A tryptophan on a β-strand, with a valine and other aromatic side chains nearby, marked the site on the target, a DUF35 domain-containing protein from Pseudomonadota. Variants of a 124-residue nanobody were ranked against this site, each carrying one mutation relative to the running best. All structures and effects on binding came from computational prediction, and none was measured.

Target sequence: MNDSPMVYTQISPATDWFFRHDNPSPNGPPIVYPVAVWAVVEGKRVIGLIAADLPLERGATQALHQVPPVPGIYLHISQLTEQEQASAKSR

Starting nanobody: EVQLLESGGGEVQPGGSLRLSCAASGFTFSSSIMSWYRQAPGKQREWVSIIWDGGFTFYAESVKGRFTISRDNAKNTLYLQMSSLRAEDTAVYYCARDRGEGGMFRDESSVDYWGQGTLVTVKP

Predicted structure:
């Protein structure tokens, strides 16, 4: 578990943007996440954050997560297939 | 084919202003993330500014308040308005299409296409 809390100094809504990376399973389809916000990390770098429903204890605030630390790229919705767009919604 | 063509560089006195332009073609500019980078002689290329399709912008601390990134989606053109120029701003300035490769921006590894660059010289 990461001991350091993430410090975001600026957040901006992301609309119609996705992070796509290769499936770790051979021959599996690409994995696609909708990006909820663009976040400035400690005033230095910008990363996309994805919204996820974590199995948090009751009363805990849902957390945004950084995109996975794997090779991948950000794509606009216009660059995704309809199947990729549907896959992103199911995540 | 993706092309990024910078223009507007030149010599300027300290405290002066220049406006750089980057003509983009070969992709849908209006749904892109675009950056400016610069490389001073003998230095590594460094990030200057970035702009999203919706107009969100972010700047390197060294240029904040002096440089303004903007875009004209109708003309497929990215701009960098530079003011209060200093000798340390002397560099080749590059237009870049930024895909956030590796998941982070502000790192030249996040860029998938570079322009050829335009030289800005601020006289000592």
């Amino acid at each position: 578990m990461n001991d350091s809390p993430m410090v975001y100094t600026q957040i901006s809504p992301a609309t119609d943007w996705f992070f796509r990376h290769d499936n770790p399973s051979p021959n599996g389809p690409p994995i696609v996440y909708p990006v909820a916000v663009w976040a400035v990390v400690e005033g230095k770098r910008v990363i996309g954050l994805i919204a996820a429903d974590l199995p948090l204890e009751r009363g805990a605030t849902q957390a945004l997560h950084q995109v996975p630390p794997v090779p991948g790229i950000y794509l606009h919705i216009s660059q995704l297939t309809e199947q990729e767009q549907a896959s992103a919604k199911s995540r | 084919e993706v092309q990024l063509l910078e223009s507007g560089g030149g010599e300027v006195q300290p405290g002066g202003s220049l406006r750089l332009s980057c003509a983009a073609s070969g992709f849908t500019f209006s749904s892109s993330i675009m950056s400016w980078y610069r490389q001073a002689p003998g230095k590594q290329r460094e990030w200057v500014s970035i702009i999203w399709d919706g107009g969100f912008t972010f700047y390197a601390e060294s240029v904040k308040g002096r440089f303004t990134i903007s875009r004209d989606n109708a003309k497929n053109t990215l701009y960098l308005q530079m003011s209060s120029l200093r000798a340390e701003d002397t560099a080749v300035y590059y237009c870049a299409r930024d895909r956030g490769e590796g998941g982070m921006f502000r790192d030249e590894s996040s860029v998938d296409y570079w322009g050829q660059g335009t030289l800005v010289t601020v006289k000592p």

Residues were numbered sequentially along each chain, without an antibody numbering scheme. In the starting model, that tryptophan, target Trp38, was contacted by binder Ile33, Trp52 and Phe105, one from each complementarity-determining region (CDR). The binder's CDR3 also formed main-chain hydrogen bonds with target Val46, Gly72 and Tyr74.

## Candidate 1: p.Asp107Gly

The CDR3 mutation p.Asp107Gly was computed to be unfavorable. The aspartate had formed a salt bridge with target Arg45, whereas the glycine variant could not be placed on the target with confidence. The charge pair probably helped to locate the loop, and the starting design remained the running best.

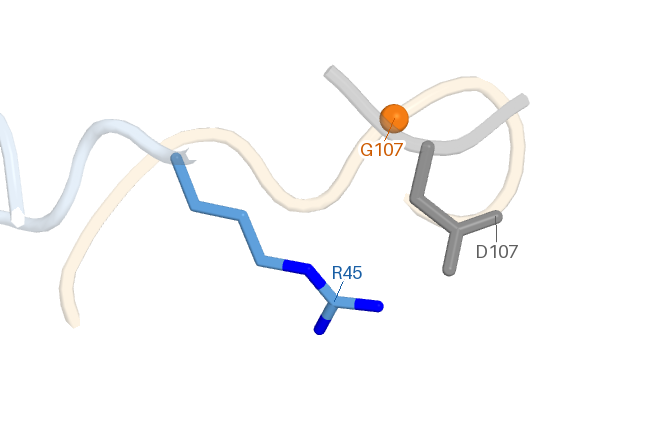
Binder p.Asp107Gly is overlaid on the earlier pose beside target Arg45, with the old side chain in gray, the new residue in orange and the target in blue. Only one of the repeated predictions is pictured each time, with dashes for its possible hydrogen bonds; the text counts only contacts that most of the models share.

## Candidate 2: p.Met104Trp

With p.Met104Trp in CDR3, the nanobody scored above the starting design and became the running best. Methionine had rested against target Arg45 and Ile47. Tryptophan kept both and reached target Val41, Val46 and Gln66, while binder Phe58 gained contacts with target Gly43 and Lys44. The broad, rigid indole presumably covered this partly nonpolar surface more fully than a slender methionine could.

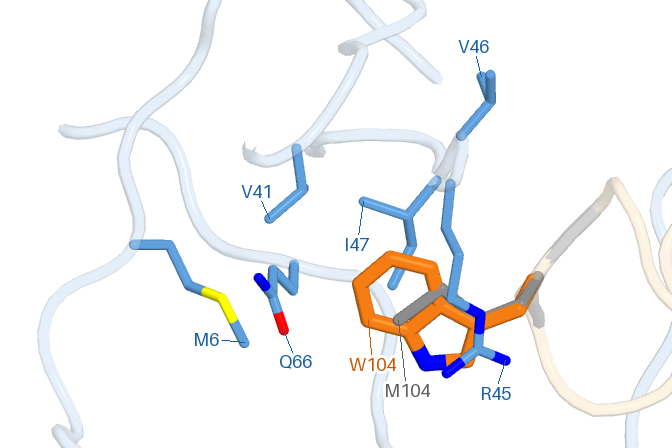
Binder p.Met104Trp is shown among target Met6, Val41, Arg45, Val46, Ile47 and Gln66.

## Candidate 3: p.Phe58Tyr

The candidate carrying p.Phe58Tyr scored far below the running best and was dropped. This CDR2 phenylalanine had lain against target Val40, Gly43, Lys44 and Val46, but tyrosine yielded no reliable pose. The added hydroxyl may have lacked room or a hydrogen-bonding partner near the valines, although no dependable structure was available to check this.

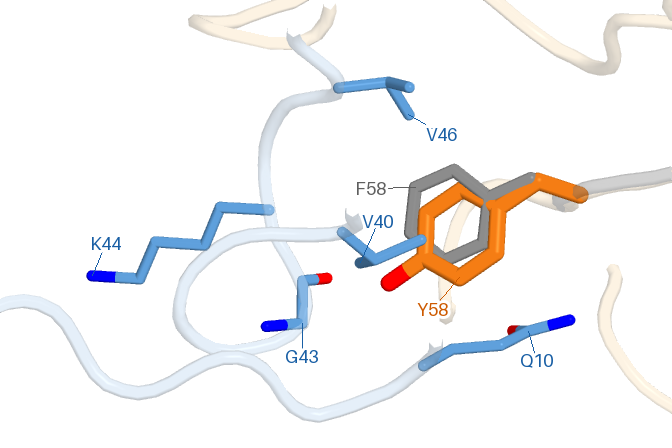
Binder p.Phe58Tyr is overlaid on the earlier pose near target Val40, Gly43, Lys44 and Val46.

## Candidate 4: p.Phe56Thr

Also in CDR2, p.Phe56Thr was computed to be about neutral and was not adopted. The ring had contacted target Gln10, Ser12 and Trp38, whereas threonine only grazed Ser12, Pro13 and Trp38. Binder Asp53 gained a hydrogen bond to target His76, and binder Trp52 and Phe58 reached target Trp17 and Gln10, respectively. These gains may have been offset as binder Ile33 lost target Trp38 and binder Phe58 lost target Gly43 and Lys44.

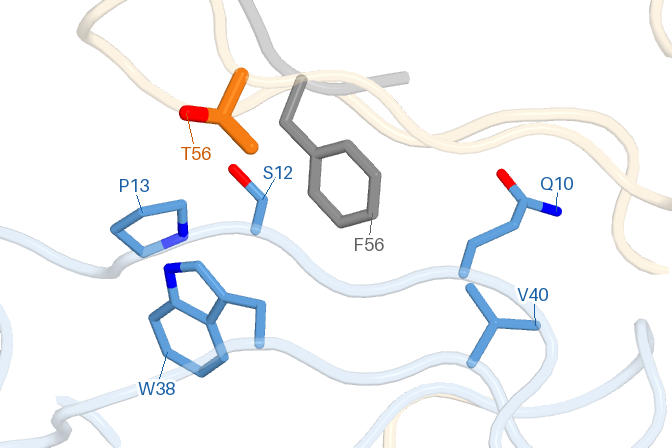
Binder p.Phe56Thr appears with target Gln10, Ser12, Pro13 and Trp38.

## Candidate 5: p.Arg106Gly

Removing a CDR3 side chain through p.Arg106Gly was computed to be favorable, giving a new running best. Arginine had leaned on target Lys44 and hydrogen-bonded to its backbone, while glycine scarcely reached it. Binder Trp47, in the framework, now met target Lys44 and Val46, and binder Trp52 met target Trp17, although binder Ser31, Ile33 and Phe56 lost some packing. The benefit may have come from the new framework contact or from removing a positive charge near target Lys44 and Arg45.

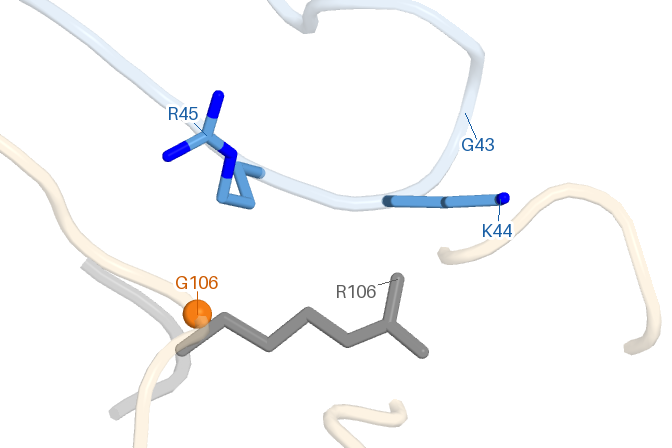
Binder p.Arg106Gly is drawn beside target Gly43, Lys44 and Arg45.

## Candidate 6: p.Trp52Gly

The p.Trp52Gly candidate scored about level with the running best, which was retained. The CDR2 indole had touched target Trp17, Trp38 and Val46, and glycine made no persistent contact. Renewed packing of binder Ser31 against target His76, and of binder Ile33 against target Trp38, may have compensated for the loss of so large a side chain.

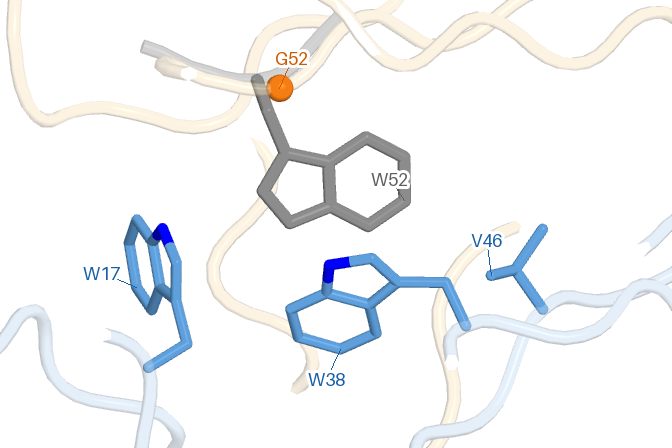
Binder p.Trp52Gly is shown with target Trp17, Trp38 and Val46.

## Candidate 7: p.Ser31Gly

In CDR1, p.Ser31Gly made no appreciable computed difference and was set aside. Serine had only brushed target Trp17, His76 and Ser78, and glycine lay just as loosely by Trp17 and Gln79, suggesting a peripheral position. Elsewhere, binder Arg99 gained contact with target Ile73, while binder Trp52 lost target Val46.

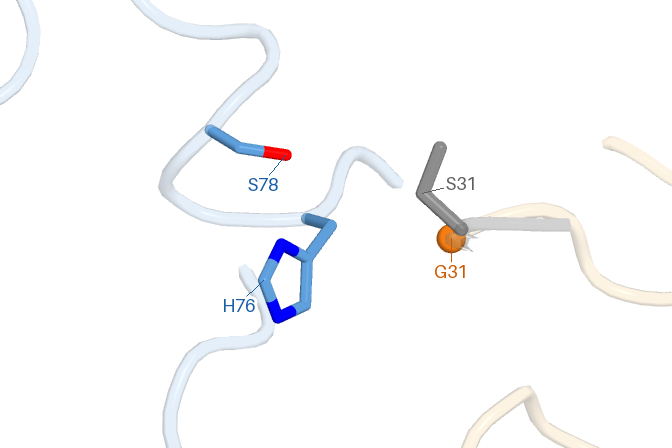
Binder p.Ser31Gly appears beside target His76 and Ser78.

## Candidate 8: p.Gly103Phe

Adding a ring to CDR3 with p.Gly103Phe was computed to be unfavorable, so glycine stayed. Phenylalanine preserved the backbone hydrogen bond to target Tyr74 and added packing against target Phe19, Pro69 and Val70. However, the salt bridge between binder Asp107 and target Arg45 disappeared. Accommodating the ring may have shifted the loop at a cost greater than the new contacts repaid.

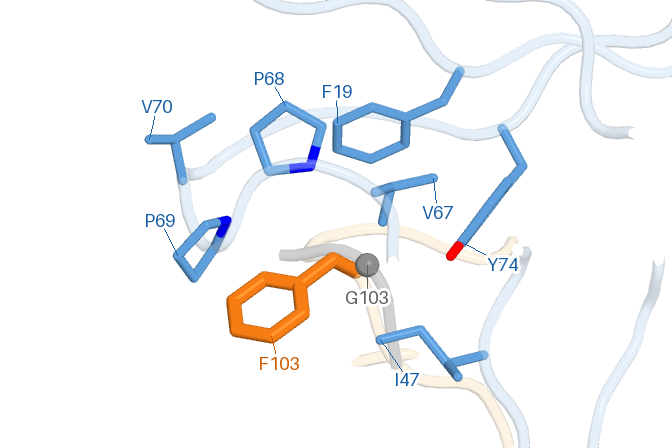
Binder p.Gly103Phe is drawn with target Phe19, Pro69, Val70 and Tyr74.

## Candidate 9: p.Gly102Tyr

At the neighboring position, p.Gly102Tyr scored on a par with the running best and was not kept. The main-chain hydrogen bond with target Gly72 persisted, the new ring met target Pro71, and binder Arg99 gained contact with target Ile73. This position seemed to contribute mainly through its backbone, which either residue could supply.

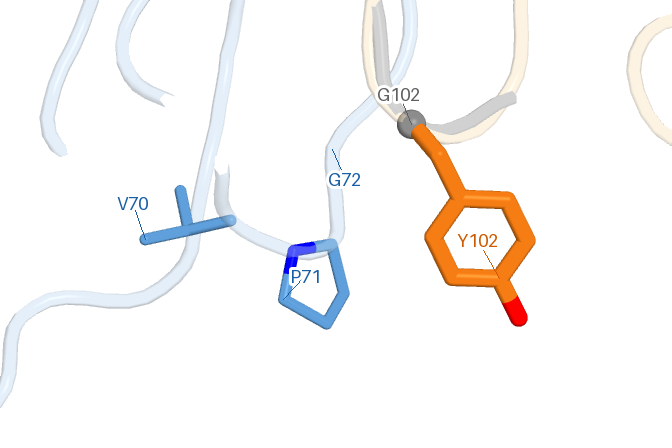
Binder p.Gly102Tyr is shown beside target Val70, Pro71 and Gly72.

## Candidate 10: p.Phe56Thr

Repeated in a nanobody that now carried Gly106, p.Phe56Thr scored above the running best and replaced it. Phenylalanine had rested on target Ser12 and Trp38, whereas threonine only skimmed Ser12 and Pro13, and binder Ser31 regained its packing against target His76. These contacts did not readily explain the gain. The contrast with the earlier neutral result suggested that the mutation's effect depended on the rest of the binder.

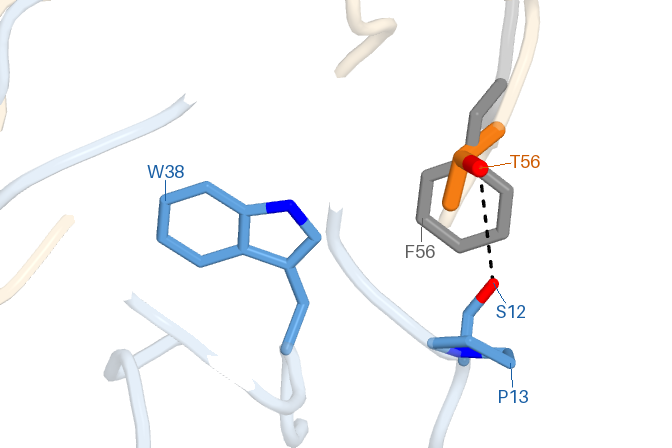
Binder p.Phe56Thr appears with target Ser12, Pro13 and Trp38.

## Candidate 11: p.Phe105Asp

The CDR3 mutation p.Phe105Asp was computed to be strongly unfavorable and was rejected. Phenylalanine had nestled among target Trp38, Val46 and Tyr74, its backbone hydrogen-bonded to that of Val46. With aspartate, no trustworthy arrangement of the complex emerged. A short carboxylate would be expected both to leave this hydrophobic patch unfilled and to resist being stripped of water.

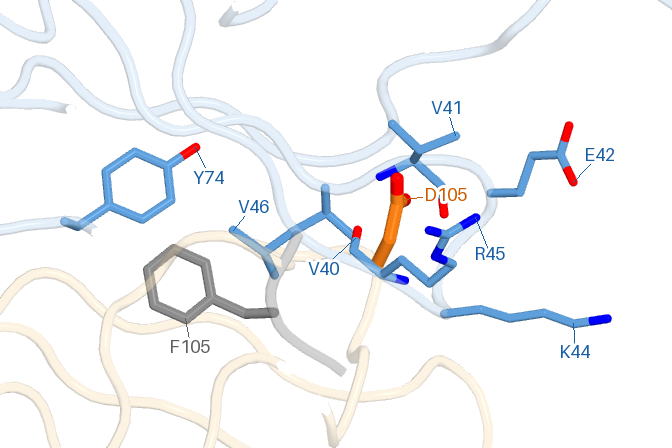
Binder p.Phe105Asp is overlaid on the earlier pose near target Val40, Arg45, Val46 and Tyr74.

## Candidate 12: p.Trp104Gly

With p.Trp104Gly, the nanobody scored far below the running best, which stood. The indole had spanned target Met6, Val41, Arg45, Val46 and Ile47, but glycine made only glancing contact with Val46, Ile47 and Tyr74. Binder Ser31 and Asp53 also lost their contacts with target His76, as did binder Glu101 with target Ile73. Removing the indole thus appeared to loosen the modelled interface well beyond CDR3.

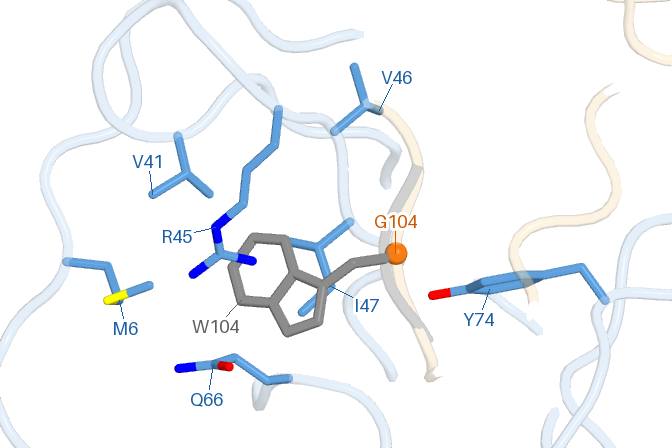
Binder p.Trp104Gly is shown among target Met6, Val41, Arg45, Val46, Ile47 and Tyr74.

## Candidate 13: p.Trp52Tyr

The aromatic exchange p.Trp52Tyr in CDR2 was computed to be highly unfavorable and was discarded. Of target Trp17, Trp38 and Val46, tyrosine kept only Trp38, and binder Arg99 lost its main-chain hydrogen bond with target Tyr74. Because glycine had been tolerated here in an earlier background, reduced packing alone was an unlikely explanation. The phenol may instead have disturbed how the loops sat on the target.

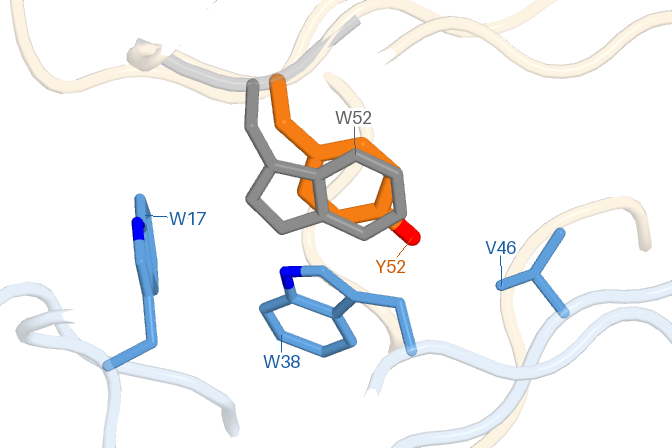
Binder p.Trp52Tyr is drawn with target Trp17, Trp38 and Val46.

## Candidate 14: p.Phe58Val

The p.Phe58Val candidate scored much the same as the running best and was not carried forward. By then the CDR2 ring contacted target Gln10, Ile11, Ser12, Trp38, Ala39, Val40 and Val46, of which valine retained only Val40. In possible compensation, binder Trp47, Ile50 and Glu61 gained packing against target Val40, Val46 and Gly43, respectively. Taken with the tyrosine result, this suggested that nonpolar character mattered more here than aromaticity.

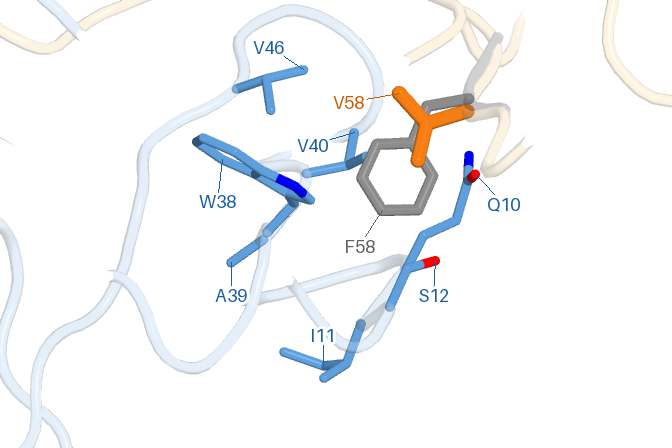
Binder p.Phe58Val appears among target Gln10, Ser12, Trp38, Val40 and Val46.

## Candidate 15: p.Ser31Gln

Lengthening a CDR1 side chain with p.Ser31Gln was computed to be roughly neutral, and serine was kept. Packing against target His76 gave way to a hydrogen bond with target Ser78. A bond at the rim of an interface competes with water, which may explain why the exchange brought no clear benefit.

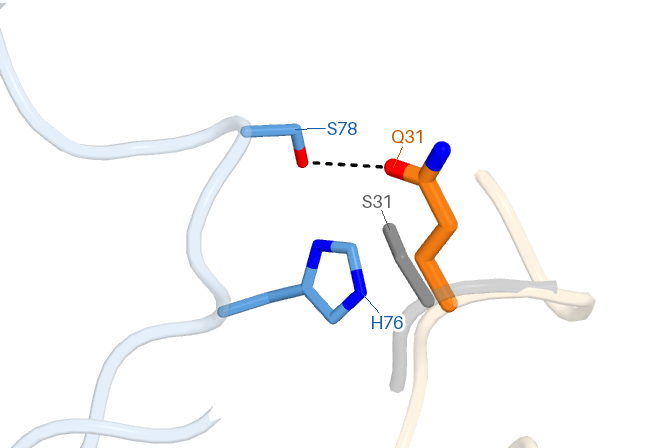
Binder p.Ser31Gln is shown beside target His76 and Ser78.

## Candidate 16: p.Trp104Asn

The CDR3 mutation p.Trp104Asn scored below the running best and was not adopted. In place of the indole's broad coverage, which extended to target Met6 and Val41, asparagine made only faint contact with target Arg45, Val46, Ile47 and Tyr74. Methionine, glycine and asparagine had all ranked beneath tryptophan, consistent with a preference for a large hydrophobic surface.

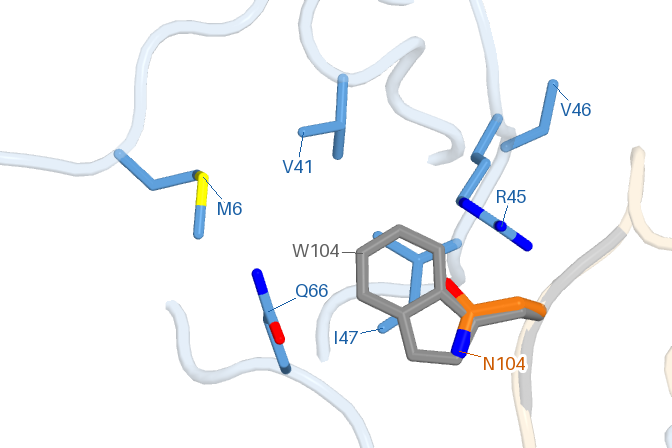
Binder p.Trp104Asn is drawn among target Met6, Val41, Arg45, Val46 and Ile47.

## Candidate 17: p.Ile50Tyr

In CDR2, p.Ile50Tyr was computed to be very unfavorable, leaving the running best in place. Isoleucine had hardly reached target Val46, whereas tyrosine packed against it, so the contacts did not account for the result. One possibility was that the bulkier ring crowded neighboring binder side chains.

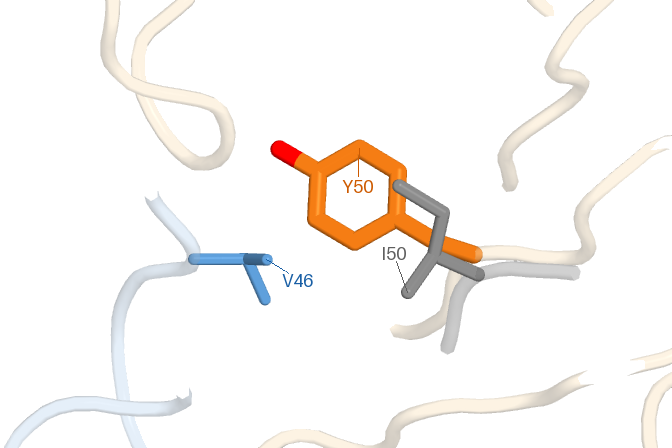
Binder p.Ile50Tyr appears beside target Val46.

## The resulting design and the preferences of the site

The best design overall was candidate 10, which combined p.Met104Trp, p.Arg106Gly and p.Phe56Thr. It scored far above the starting nanobody, and its interface was predicted with moderate confidence.

Final nanobody: EVQLLESGGGEVQPGGSLRLSCAASGFTFSSSIMSWYRQAPGKQREWVSIIWDGGTTFYAESVKGRFTISRDNAKNTLYLQMSSLRAEDTAVYYCARDRGEGGWFGDESSVDYWGQGTLVTVKP

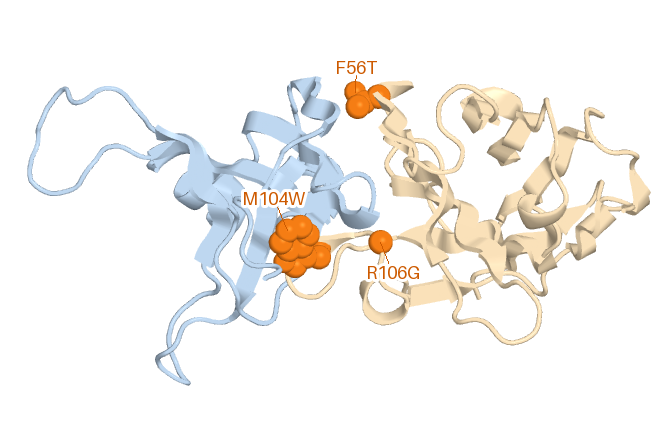
The whole final complex is shown with the target in pale blue, the binder in pale orange and the side chains that differ from the start as orange spheres.

The predictions favored an interface carried chiefly by CDR3. They called for a large aromatic at binder position 104 over target Val41, Arg45 and Ile47, phenylalanine at binder 105 among target Trp38, Val46 and Tyr74, and an acidic residue at binder 107 opposite target Arg45. In the same loop, glycine was preferred to phenylalanine at 103 and to arginine at 106, while the backbone formed hydrogen bonds with target Gly72 and Tyr74.

In the binder's CDR2, the predictions favored a nonpolar residue at 58 and, once Gly106 was present, threonine over phenylalanine at 56. Binder positions 31 and 102 tolerated the mutations tried, and 52 tolerated glycine. The changes predicted to harm binding most were stripping the side chain from binder 104, placing aspartate at 105, and introducing tyrosine at 50, 52 or 58, even where the exchange looked conservative.